The starting design is a nanobody that sits against a mostly helical face of a DUF1801 domain-containing protein from a Chloroflexota bacterium.

Target sequence: MSDPVGEAVGDLAVELAEAIEGVASSLDPRPSRGSSDGATVWSIGGSPIASLFAASASFRVGPEIGAAARNTPDAAASPLGRDWVAFSPPRLDGHALDRLVAWFGAAYRRAR

Starting nanobody: EVQLVESGGGLVQAGGSLRLSCVASGITLGNNIMAWYRQPPGNERDWVATIFGKRKLYADSVKGRFTVSRDNAKNTLYLQMNSLEPEDTATYYCWDLLNRIWGQGTLVTVSS

Predicted complex (target, then binder):
């Protein structure tokens, strides 16, 4: 109960960042983490595979998975393109975490 | 061959306790993101708990009663279940979120 303005979004954004980095740290080669225009970006060989802006995560899963994933709760078209799915769960429960891990895993395998 | 094998299920009276184990072979659990799910008779699998890094997440229905943990020396994931209720009756499964591997399940029956 002490977070500044934007507390709910800020807390969830931190949780999402920690979850994505947790998955990244279990992968070899480990995706590199950086920043671009207020987003946190994970990359393999300089190619972005995941991006987090506020509490909206995007994963570069390819157009086939991207099209199918947009039918999933809290998922939508990403402003980053048809290769990407955007995911904005209202909270990070076990179902949301499973989807996040599955999509980051798919993006990772595609880029590797 | 990669396998997850659950054990520790059985018949217990309401208010009782059980500890479930999930032993991994063919992979090292390490810091893998792992979860417990359960499938009540005649119903779909429901999320119970997830462990990733030092964080643990729980479904609202089990929070305060169940604890997920792991012992990497034994390559084993645990679910400690206390204050069991008849609604906890289900087959319990462990799940490797990144590798997408289910265990075979262990049946828990909670009687009044």
């Amino acid at each position: 109960m002490s977070d500044p303005v934007g507390e709910a979004v800020g807390d969830l954004a931190v949780e999402l960042a920690e979850a994505i980095e947790g998955v990244a740290s279990s992968l070899d080669p480990r995706p590199s983490r950086g920043s671009s225009d207020g987003a946190t970006v994970w990359s393999i060989g300089g190619s972005p595979i995941a991006s987090l802006f506020a509490a909206s995560a995007s994963f570069r899963v390819g157009p086939e998975i991207g099209a199918a994933a947009r039918n999933t709760p809290d998922a939508a078209a990403s402003p980053l393109g048809r290769d990407w799915v955007a995911f904005s769960p209202p909270r990070l429960d076990g179902h949301a975490l499973d989807r996040l891990v599955a999509w980051f895993g798919a993006a990772y395998r595609r880029a590797r | 061959e990669v396998q997850l094998v659950e054990s520790g299920g059985g018949l217990v009276q309401a208010g009782g306790s059980l500890r479930l184990s999930c032993v991994a072979s063919g992979i090292t659990l390490g810091n893998n993101i792992m979860a417990w799910y359960r499938q009540p008779p005649g119903n779909e699998r429901d999320w119970v708990a997830t462990i990733f890094g030092k964080r643990k997440l729980y479904a609202d229905s089990v929070k305060g009663r169940f604890t997920v943990s792991r012992d990497n020396a034994k390559n084993t994931l645990y679910l400690q279940m206390n204050s069991l209720e008849p609604e906890d009756t289900a087959t319990y499964y462990c799940w490797d979120l990144l590798n997408r591997i289910w265990g075979q399940g262990t049946l828990v029956t909670v009687s009044s």

Numbering runs sequentially along each chain, without an antibody scheme. All structures and binding effects here are model predictions, and experiments might show otherwise.

The binder's CDR3 lies over a hydrophobic patch. Its Leu97 rests on the target's Leu97, Asp98 and Val101, and its Leu98 on target Val23, Leu27 and Val101. Alongside, binder Trp95 hydrogen-bonds to target Asp98, and binder Arg100 forms a salt bridge with the same carboxylate. In CDR2, Phe52 covers target Ala19 and Leu97, while Arg55 pairs with target Glu18. Framework Trp47 leans against target Asp93, Gly94 and His95. All substitutions below are in the binder.

## Design 1: Leu97Ile and Leu98Met

Once Leu97Ile and Leu98Met are introduced, the nanobody is predicted to bind far more weakly. It has no reliable placement, so there are no new contacts to read. Both CDR3 positions remain hydrophobic, which suggests that the surface around target Val101 is also sensitive to shape.

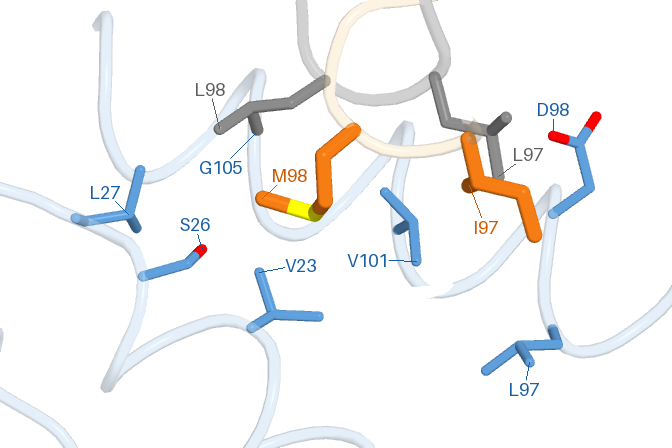
Leu97Ile and Leu98Met near target Val23, Leu27 and Val101, with old side chains gray, new ones orange and target residues blue. Throughout, dashed lines are the polar contacts of just the one model drawn; a bond that most other predictions lack is treated as absent in the text.

## Design 2: Leu97Pro and Leu98His

Relative to the parent sequence, Leu97Pro with Leu98His greatly weakens the predicted association. Again no convincing complex emerges. Proline constrains the loop and histidine brings polar atoms to a greasy patch; either could be responsible.

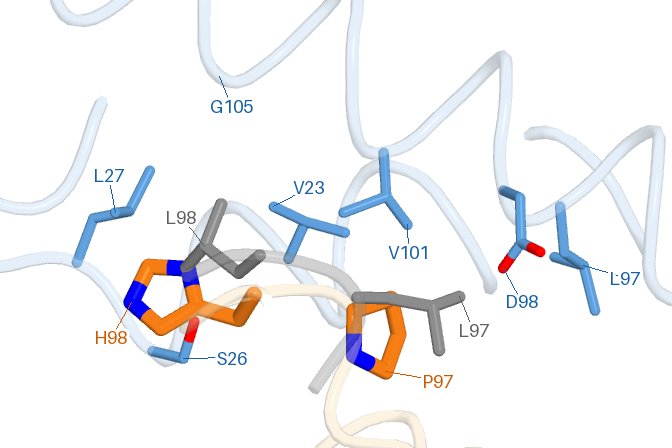
Leu97Pro and Leu98His near target Val23, Leu27, Leu97 and Val101.

## Design 3: Arg100Gly

The Arg100Gly design is expected to bind much more weakly than the parent sequence, and its position on the target is uncertain. Glycine can supply neither the salt bridge to target Asp98 nor the contact with target Ala102, and it may also loosen CDR3.

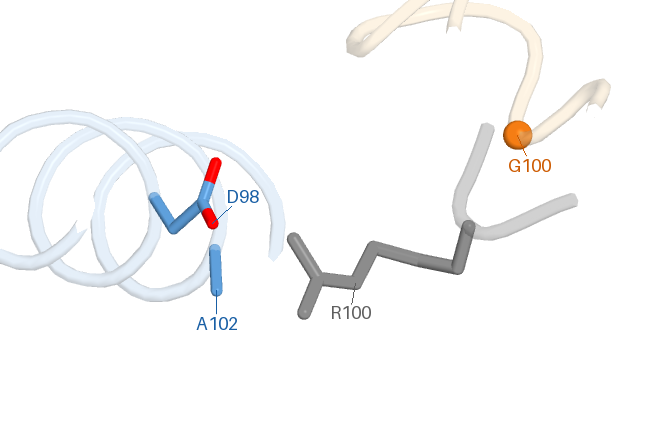
Arg100Gly with target Asp98 and Ala102.

## Design 4: Phe52Asp and Leu98Gly

With Phe52Asp and Leu98Gly in place, the modelled binding becomes far weaker. No dependable pose remains. One substitution puts a charge where a ring covered target Ala19 and Leu97, and the other deletes the side chain over target Val23 and Leu27. Lost hydrophobic burial is the likely cost.

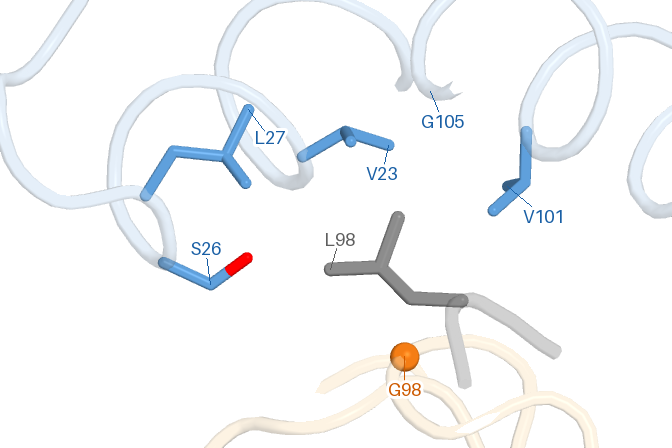
Leu98Gly, laid onto the earlier design's pose, near target Val23, Leu27 and Val101.

## Design 5: Leu97Ile

Compared with the parent sequence, Leu97Ile alone sharply weakens the computed association. The binder again fails to settle, so this substitution could by itself account for design 1. Isoleucine is the same size as leucine but branches nearer the backbone, which probably fits poorly against target Leu97, Asp98 and Val101.

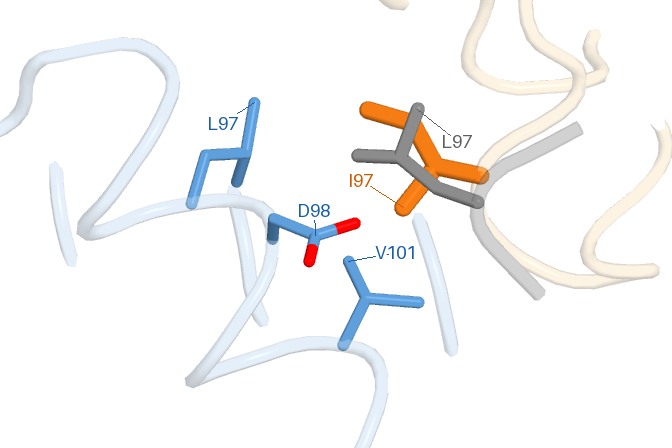
Leu97Ile with target Leu97, Asp98 and Val101.

## Design 6: Phe52Leu and Arg55Ile

The design carrying Phe52Leu and Arg55Ile is predicted to bind far more weakly. In CDR2, Leu52 keeps target Leu97 and trades target Ala19 for Gly22, while Ile55 only grazes target Glu18 and cannot form the salt bridge. New CDR1 contacts with target Val23, Ser26 and Val101 apparently do not compensate.

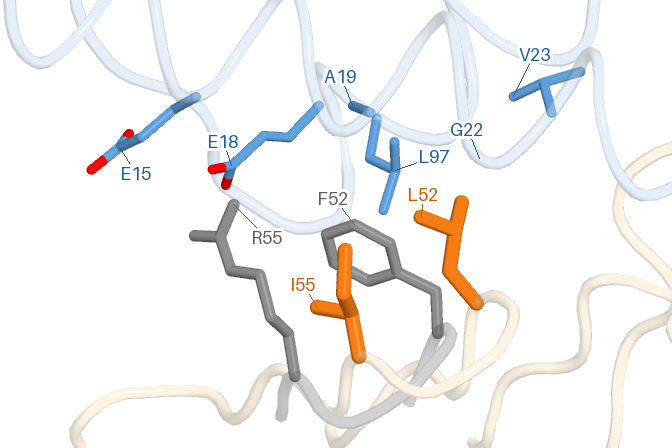
Phe52Leu and Arg55Ile near target Glu18, Ala19, Gly22 and Leu97.

## Design 7: Leu57Glu and Leu97Tyr

Once Leu57Glu and Leu97Tyr are introduced, predicted affinity falls steeply. Glu57, replacing a CDR2 leucine that hardly reached the target, pairs with target Arg91 but approaches the like-charged target Glu15. Tyr97 keeps the leucine's partners and hydrogen-bonds to the target's Gly94 backbone, while binder Trp95 loses its bond to target Asp98. Repulsion and that lost bond may outweigh the gains.

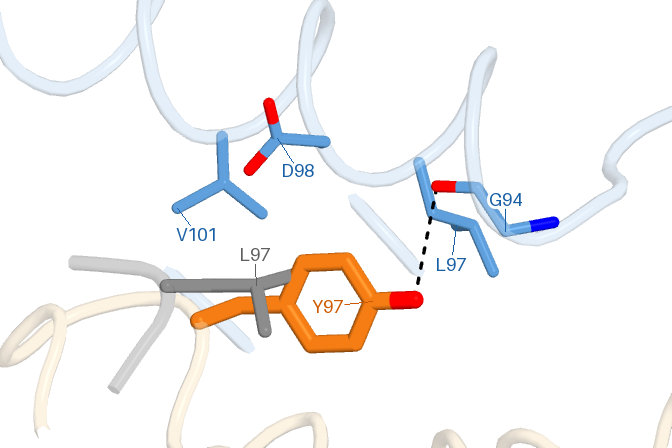
Leu97Tyr with target Gly94, Leu97, Asp98 and Val101.

## Design 8: Ile33His

Relative to the parent sequence, Ile33His strengthens the predicted association. In CDR1, isoleucine only brushed target Val23, Leu97 and Val101, whereas histidine hydrogen-bonds to the backbone of target Gly22. Binder Phe52 gains target Val23 and Val101, although the two Leu97 side chains part. A polar ring plausibly suits this spot because glycine leaves the helix backbone accessible. This design becomes the parent sequence.

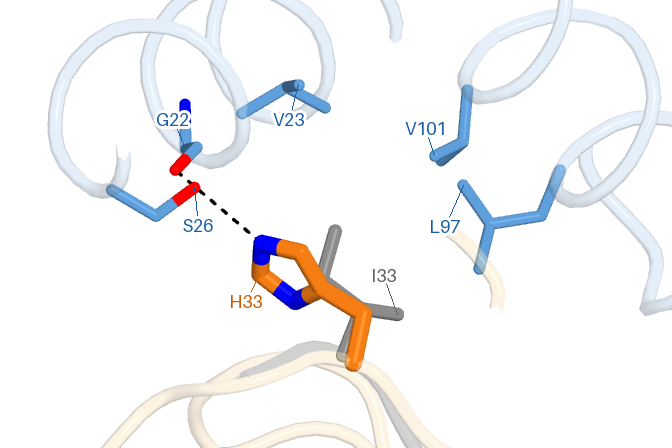
Ile33His near target Gly22, Val23, Leu97 and Val101.

## Design 9: His33Tyr and Lys56Thr

The design with His33Tyr and Lys56Thr is expected to bind more strongly than the parent sequence. Tyr33 hydrogen-bonds to the backbone of target Ala19 and spreads across target Ala19, Gly22, Val23, Leu97 and Val101, taking over much of binder Phe52's surface. The two Leu97 side chains meet again. Neither residue at CDR2 position 56 makes a lasting contact, so tyrosine is the likelier contributor, though it is not tested alone. Both substitutions carry forward.

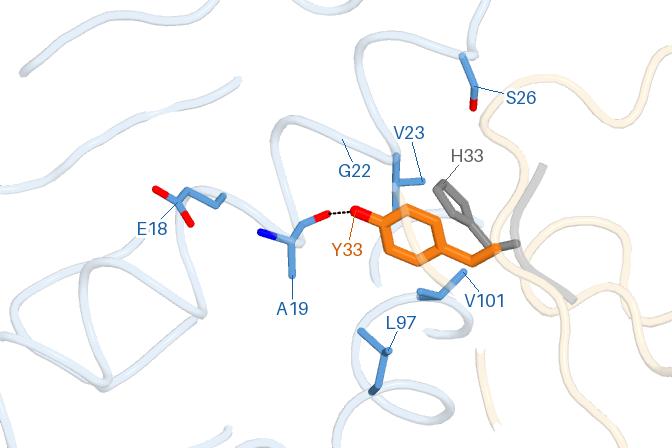
His33Tyr near target Ala19, Gly22, Val23, Leu97 and Val101.

## Design 10: Leu97Tyr

When Leu97Tyr enters this parent sequence, the nanobody becomes a weaker binder in the model. Tyrosine again bonds to the target's Gly94 backbone, but gives up target Val101. Binder Trp47 and Phe52 gain contacts, while binder Leu98 loses target Leu27 and binder Arg100 loses target Ala102. The larger ring seems to unseat its CDR3 neighbours.

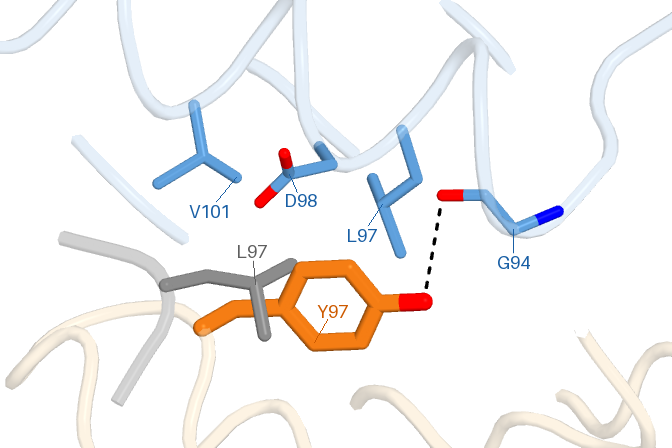
Leu97Tyr with target Gly94, Leu97, Asp98 and Val101.

## Design 11: Leu98Asp and Arg100Lys

Against the parent sequence, Leu98Asp with Arg100Lys greatly weakens the modelled association. No trustworthy pose is found. A carboxylate should be costly to bury against target Val23, Leu27 and Val101, and lysine keeps arginine's charge without its reach. Their separate effects are unknown.

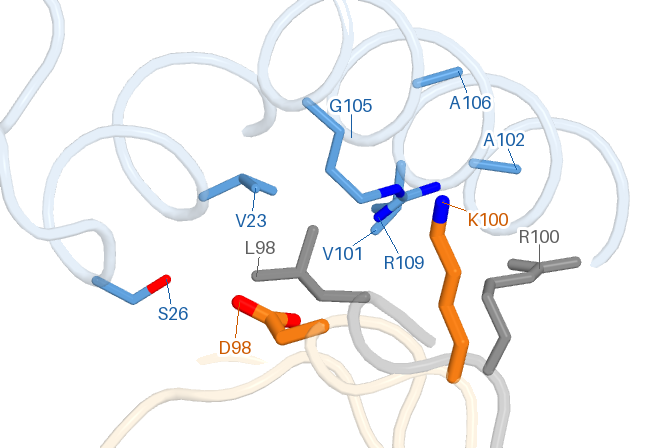
Leu98Asp and Arg100Lys, laid onto the earlier design's pose, near target Val23, Val101 and Ala102.

## Design 12: Leu57Phe

The Leu57Phe design is predicted to bind much more weakly. Leucine here touched target Asp93, and the ring extends that contact to target Gly94 and Leu97. But binder Tyr33 loses its hydrogen bond and its contacts with target Ala19 and Gly22. Extra bulk in CDR2 appears to displace a more valuable anchor.

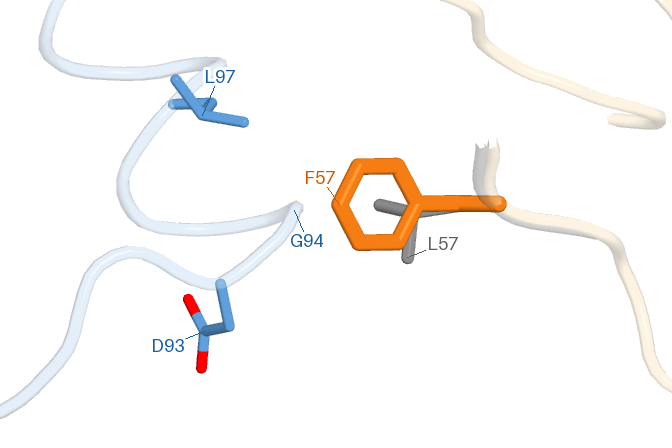
Leu57Phe, with the old binder laid onto the new pose, near target Asp93, Gly94 and Leu97.

## Design 13: Leu97Asn

Once Leu97Asn is introduced, the expected binding is far weaker. The complex is too uncertain to interpret. Asparagine roughly mimics leucine's branching, but its amide is presumably a poor partner for target Leu97 and Val101.

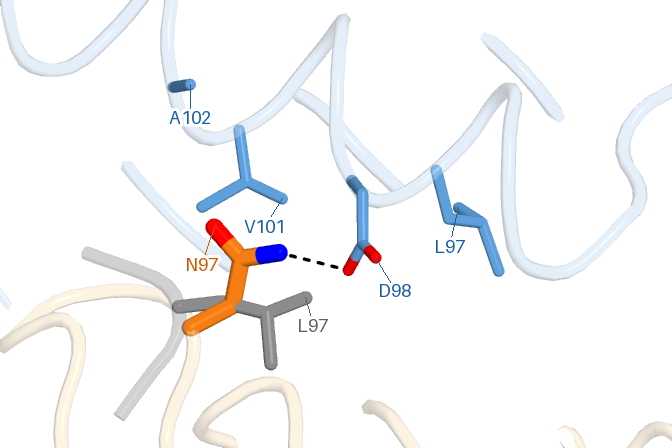
Leu97Asn near target Leu97, Asp98 and Val101.

## Design 14: Leu97Tyr and Leu98Ile

Relative to the parent sequence, Leu97Tyr with Leu98Ile severely weakens the predicted association. Tyr97 retains the leucine's partners and bonds to the target's Gly94 backbone, but Ile98 reaches only target Val23, losing target Leu27 and Val101. The drop exceeds that in design 10, suggesting that isoleucine's shorter reach adds its own penalty.

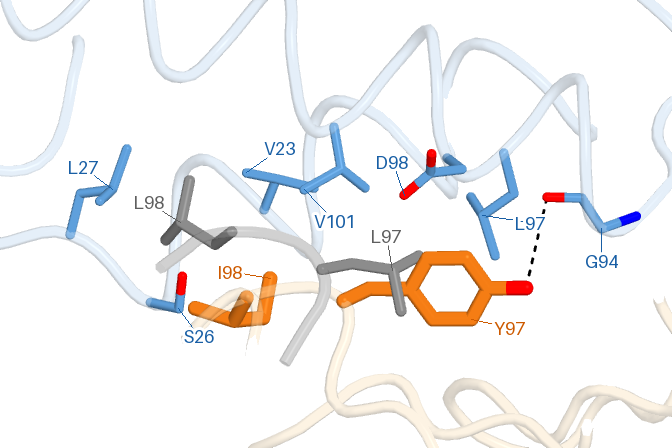
Leu97Tyr and Leu98Ile near target Val23, Leu27, Gly94 and Val101.

## Design 15: Arg55Tyr and Trp95Arg

The design combining Arg55Tyr and Trp95Arg is computed to bind far more weakly. Position 55 is marginal near target Glu18 both before and after. Arg95 replaces tryptophan's hydrogen bond to target Asp98 with a salt bridge, and binder Tyr37 and Arg100 add hydrogen bonds to that residue. Binder Leu98 loses target Val23, but the contacts do not readily explain so large a drop.

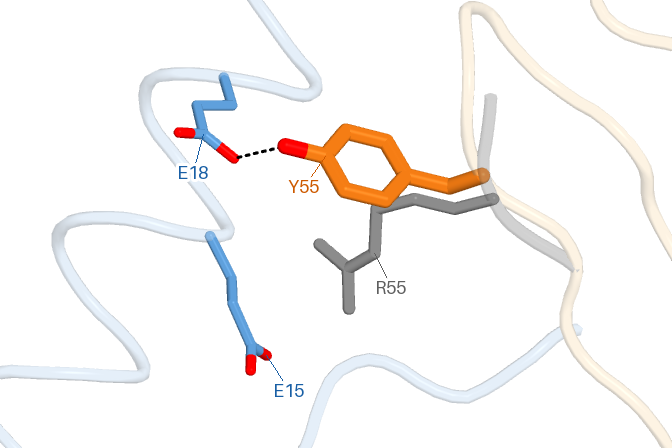
Arg55Tyr with target Glu15 and Glu18.

## Design 16: Leu97Ser

With Leu97Ser introduced, the nanobody becomes a much weaker binder in the prediction. Serine hydrogen-bonds to the side chain and backbone of target Asp98 and keeps target Val101, but no longer reaches target Leu97. Binder Tyr33, Leu57 and Leu98 also shed contacts. Hydrogen bonds seem a poor exchange for leucine's hydrophobic fit.

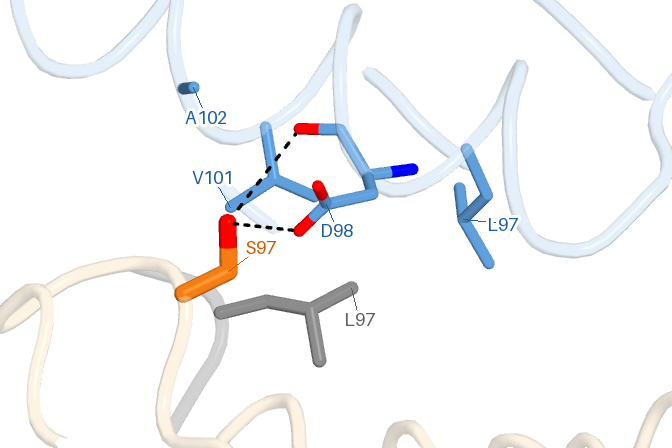
Leu97Ser near target Leu97, Asp98 and Val101.

## Design 17: Tyr33Phe and Leu97Pro

Compared with the parent sequence, Tyr33Phe with Leu97Pro greatly weakens the expected association. Phe33 covers the same surface as tyrosine but lacks the hydroxyl that bonded to target Ala19. Pro97 retains only target Val101, and binder Arg100 loses its salt bridge to target Asp98. With both loops altered, the cost of removing the hydroxyl cannot be separated out.

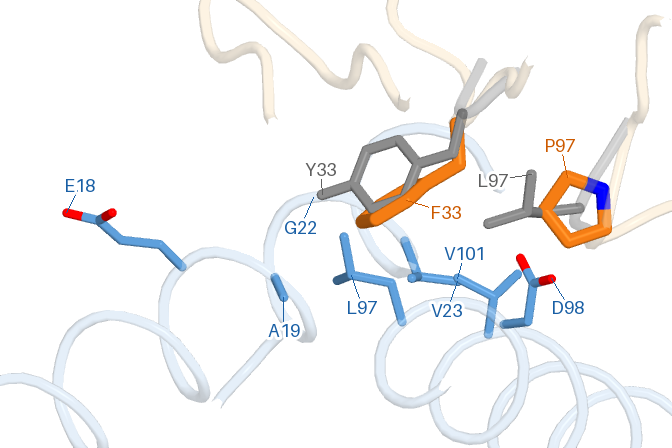
Tyr33Phe and Leu97Pro near target Ala19, Val23, Asp98 and Val101.

## Design 18: Phe52Tyr and Leu98Phe

The design with Phe52Tyr and Leu98Phe is predicted to bind more strongly than the parent sequence. Tyr52 simply keeps the contact with target Leu97. Phe98 retains target Val23, Leu27 and Val101, extends to target Gly105 and Arg109, and hydrogen-bonds to that arginine through its backbone. The ring probably fills room left by the glycine, though the two substitutions are not separated. Both join the parent sequence.

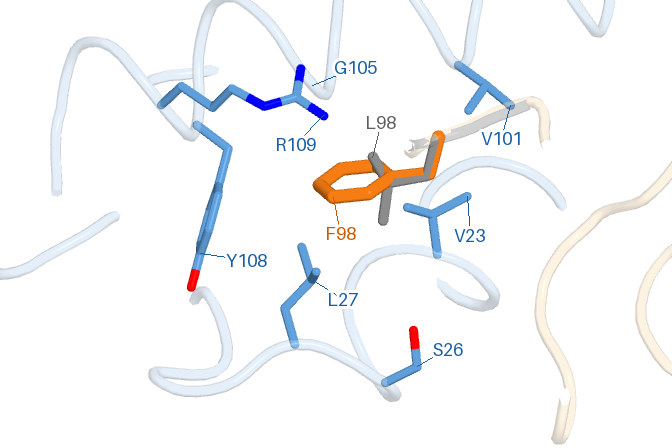
Leu98Phe near target Val23, Leu27, Val101, Gly105 and Arg109.

## Design 19: Tyr52Ile and Phe98Val

Once Tyr52Ile and Phe98Val are introduced, modelled affinity drops sharply. Ile52 still meets target Leu97, but Val98 only skims target Ser26, Leu27 and Val101. The binder shifts, its Leu57 leaving target Asp93 and its Leu97 leaving target Asp98. Valine is probably too short to span the patch.

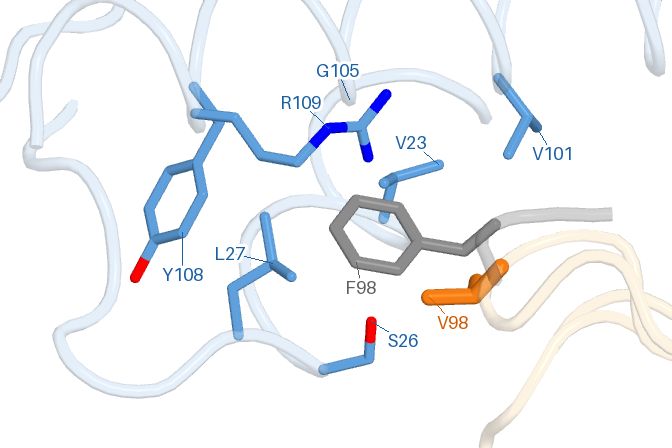
Phe98Val near target Ser26, Leu27, Val101 and Arg109.

## What the target wants

The best is design 18, which carries Ile33Tyr, Phe52Tyr, Lys56Thr and Leu98Phe. It is predicted to bind far more strongly than the starting design, with a confidently modelled interface.

Final nanobody: EVQLVESGGGLVQAGGSLRLSCVASGITLGNNYMAWYRQPPGNERDWVATIYGKRTLYADSVKGRFTVSRDNAKNTLYLQMNSLEPEDTATYYCWDLFNRIWGQGTLVTVSS

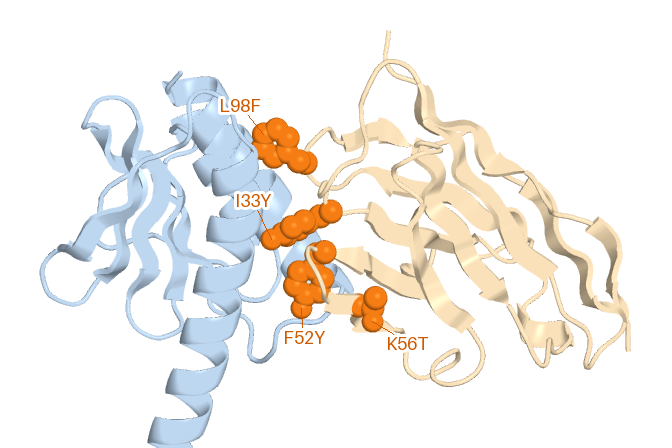
The final complex, with the target pale blue, the binder pale orange and side chains that differ from the start as orange spheres.

The predictions favor close hydrophobic coverage of target Val23, Leu27, Leu97 and Val101. At binder position 97 that means leucine, since every replacement tried fares worse. Position 98 appears to suit a phenylalanine reaching toward target Gly105 and Arg109. Position 33 favors a ring that can also hydrogen-bond, as the final tyrosine does with the backbone of target Ala19 and Val23.

Around this core, the favored binder keeps Trp95 and Arg100 on target Asp98, Arg55 near target Glu18, and an aromatic residue at 52, although only Arg100 is tested alone. The predictions argue against extra bulk at binder position 57 and, less directly, against small, beta-branched or charged side chains at 98. They also discourage adding a hydrogen bond or salt bridge when it disturbs the core's fit.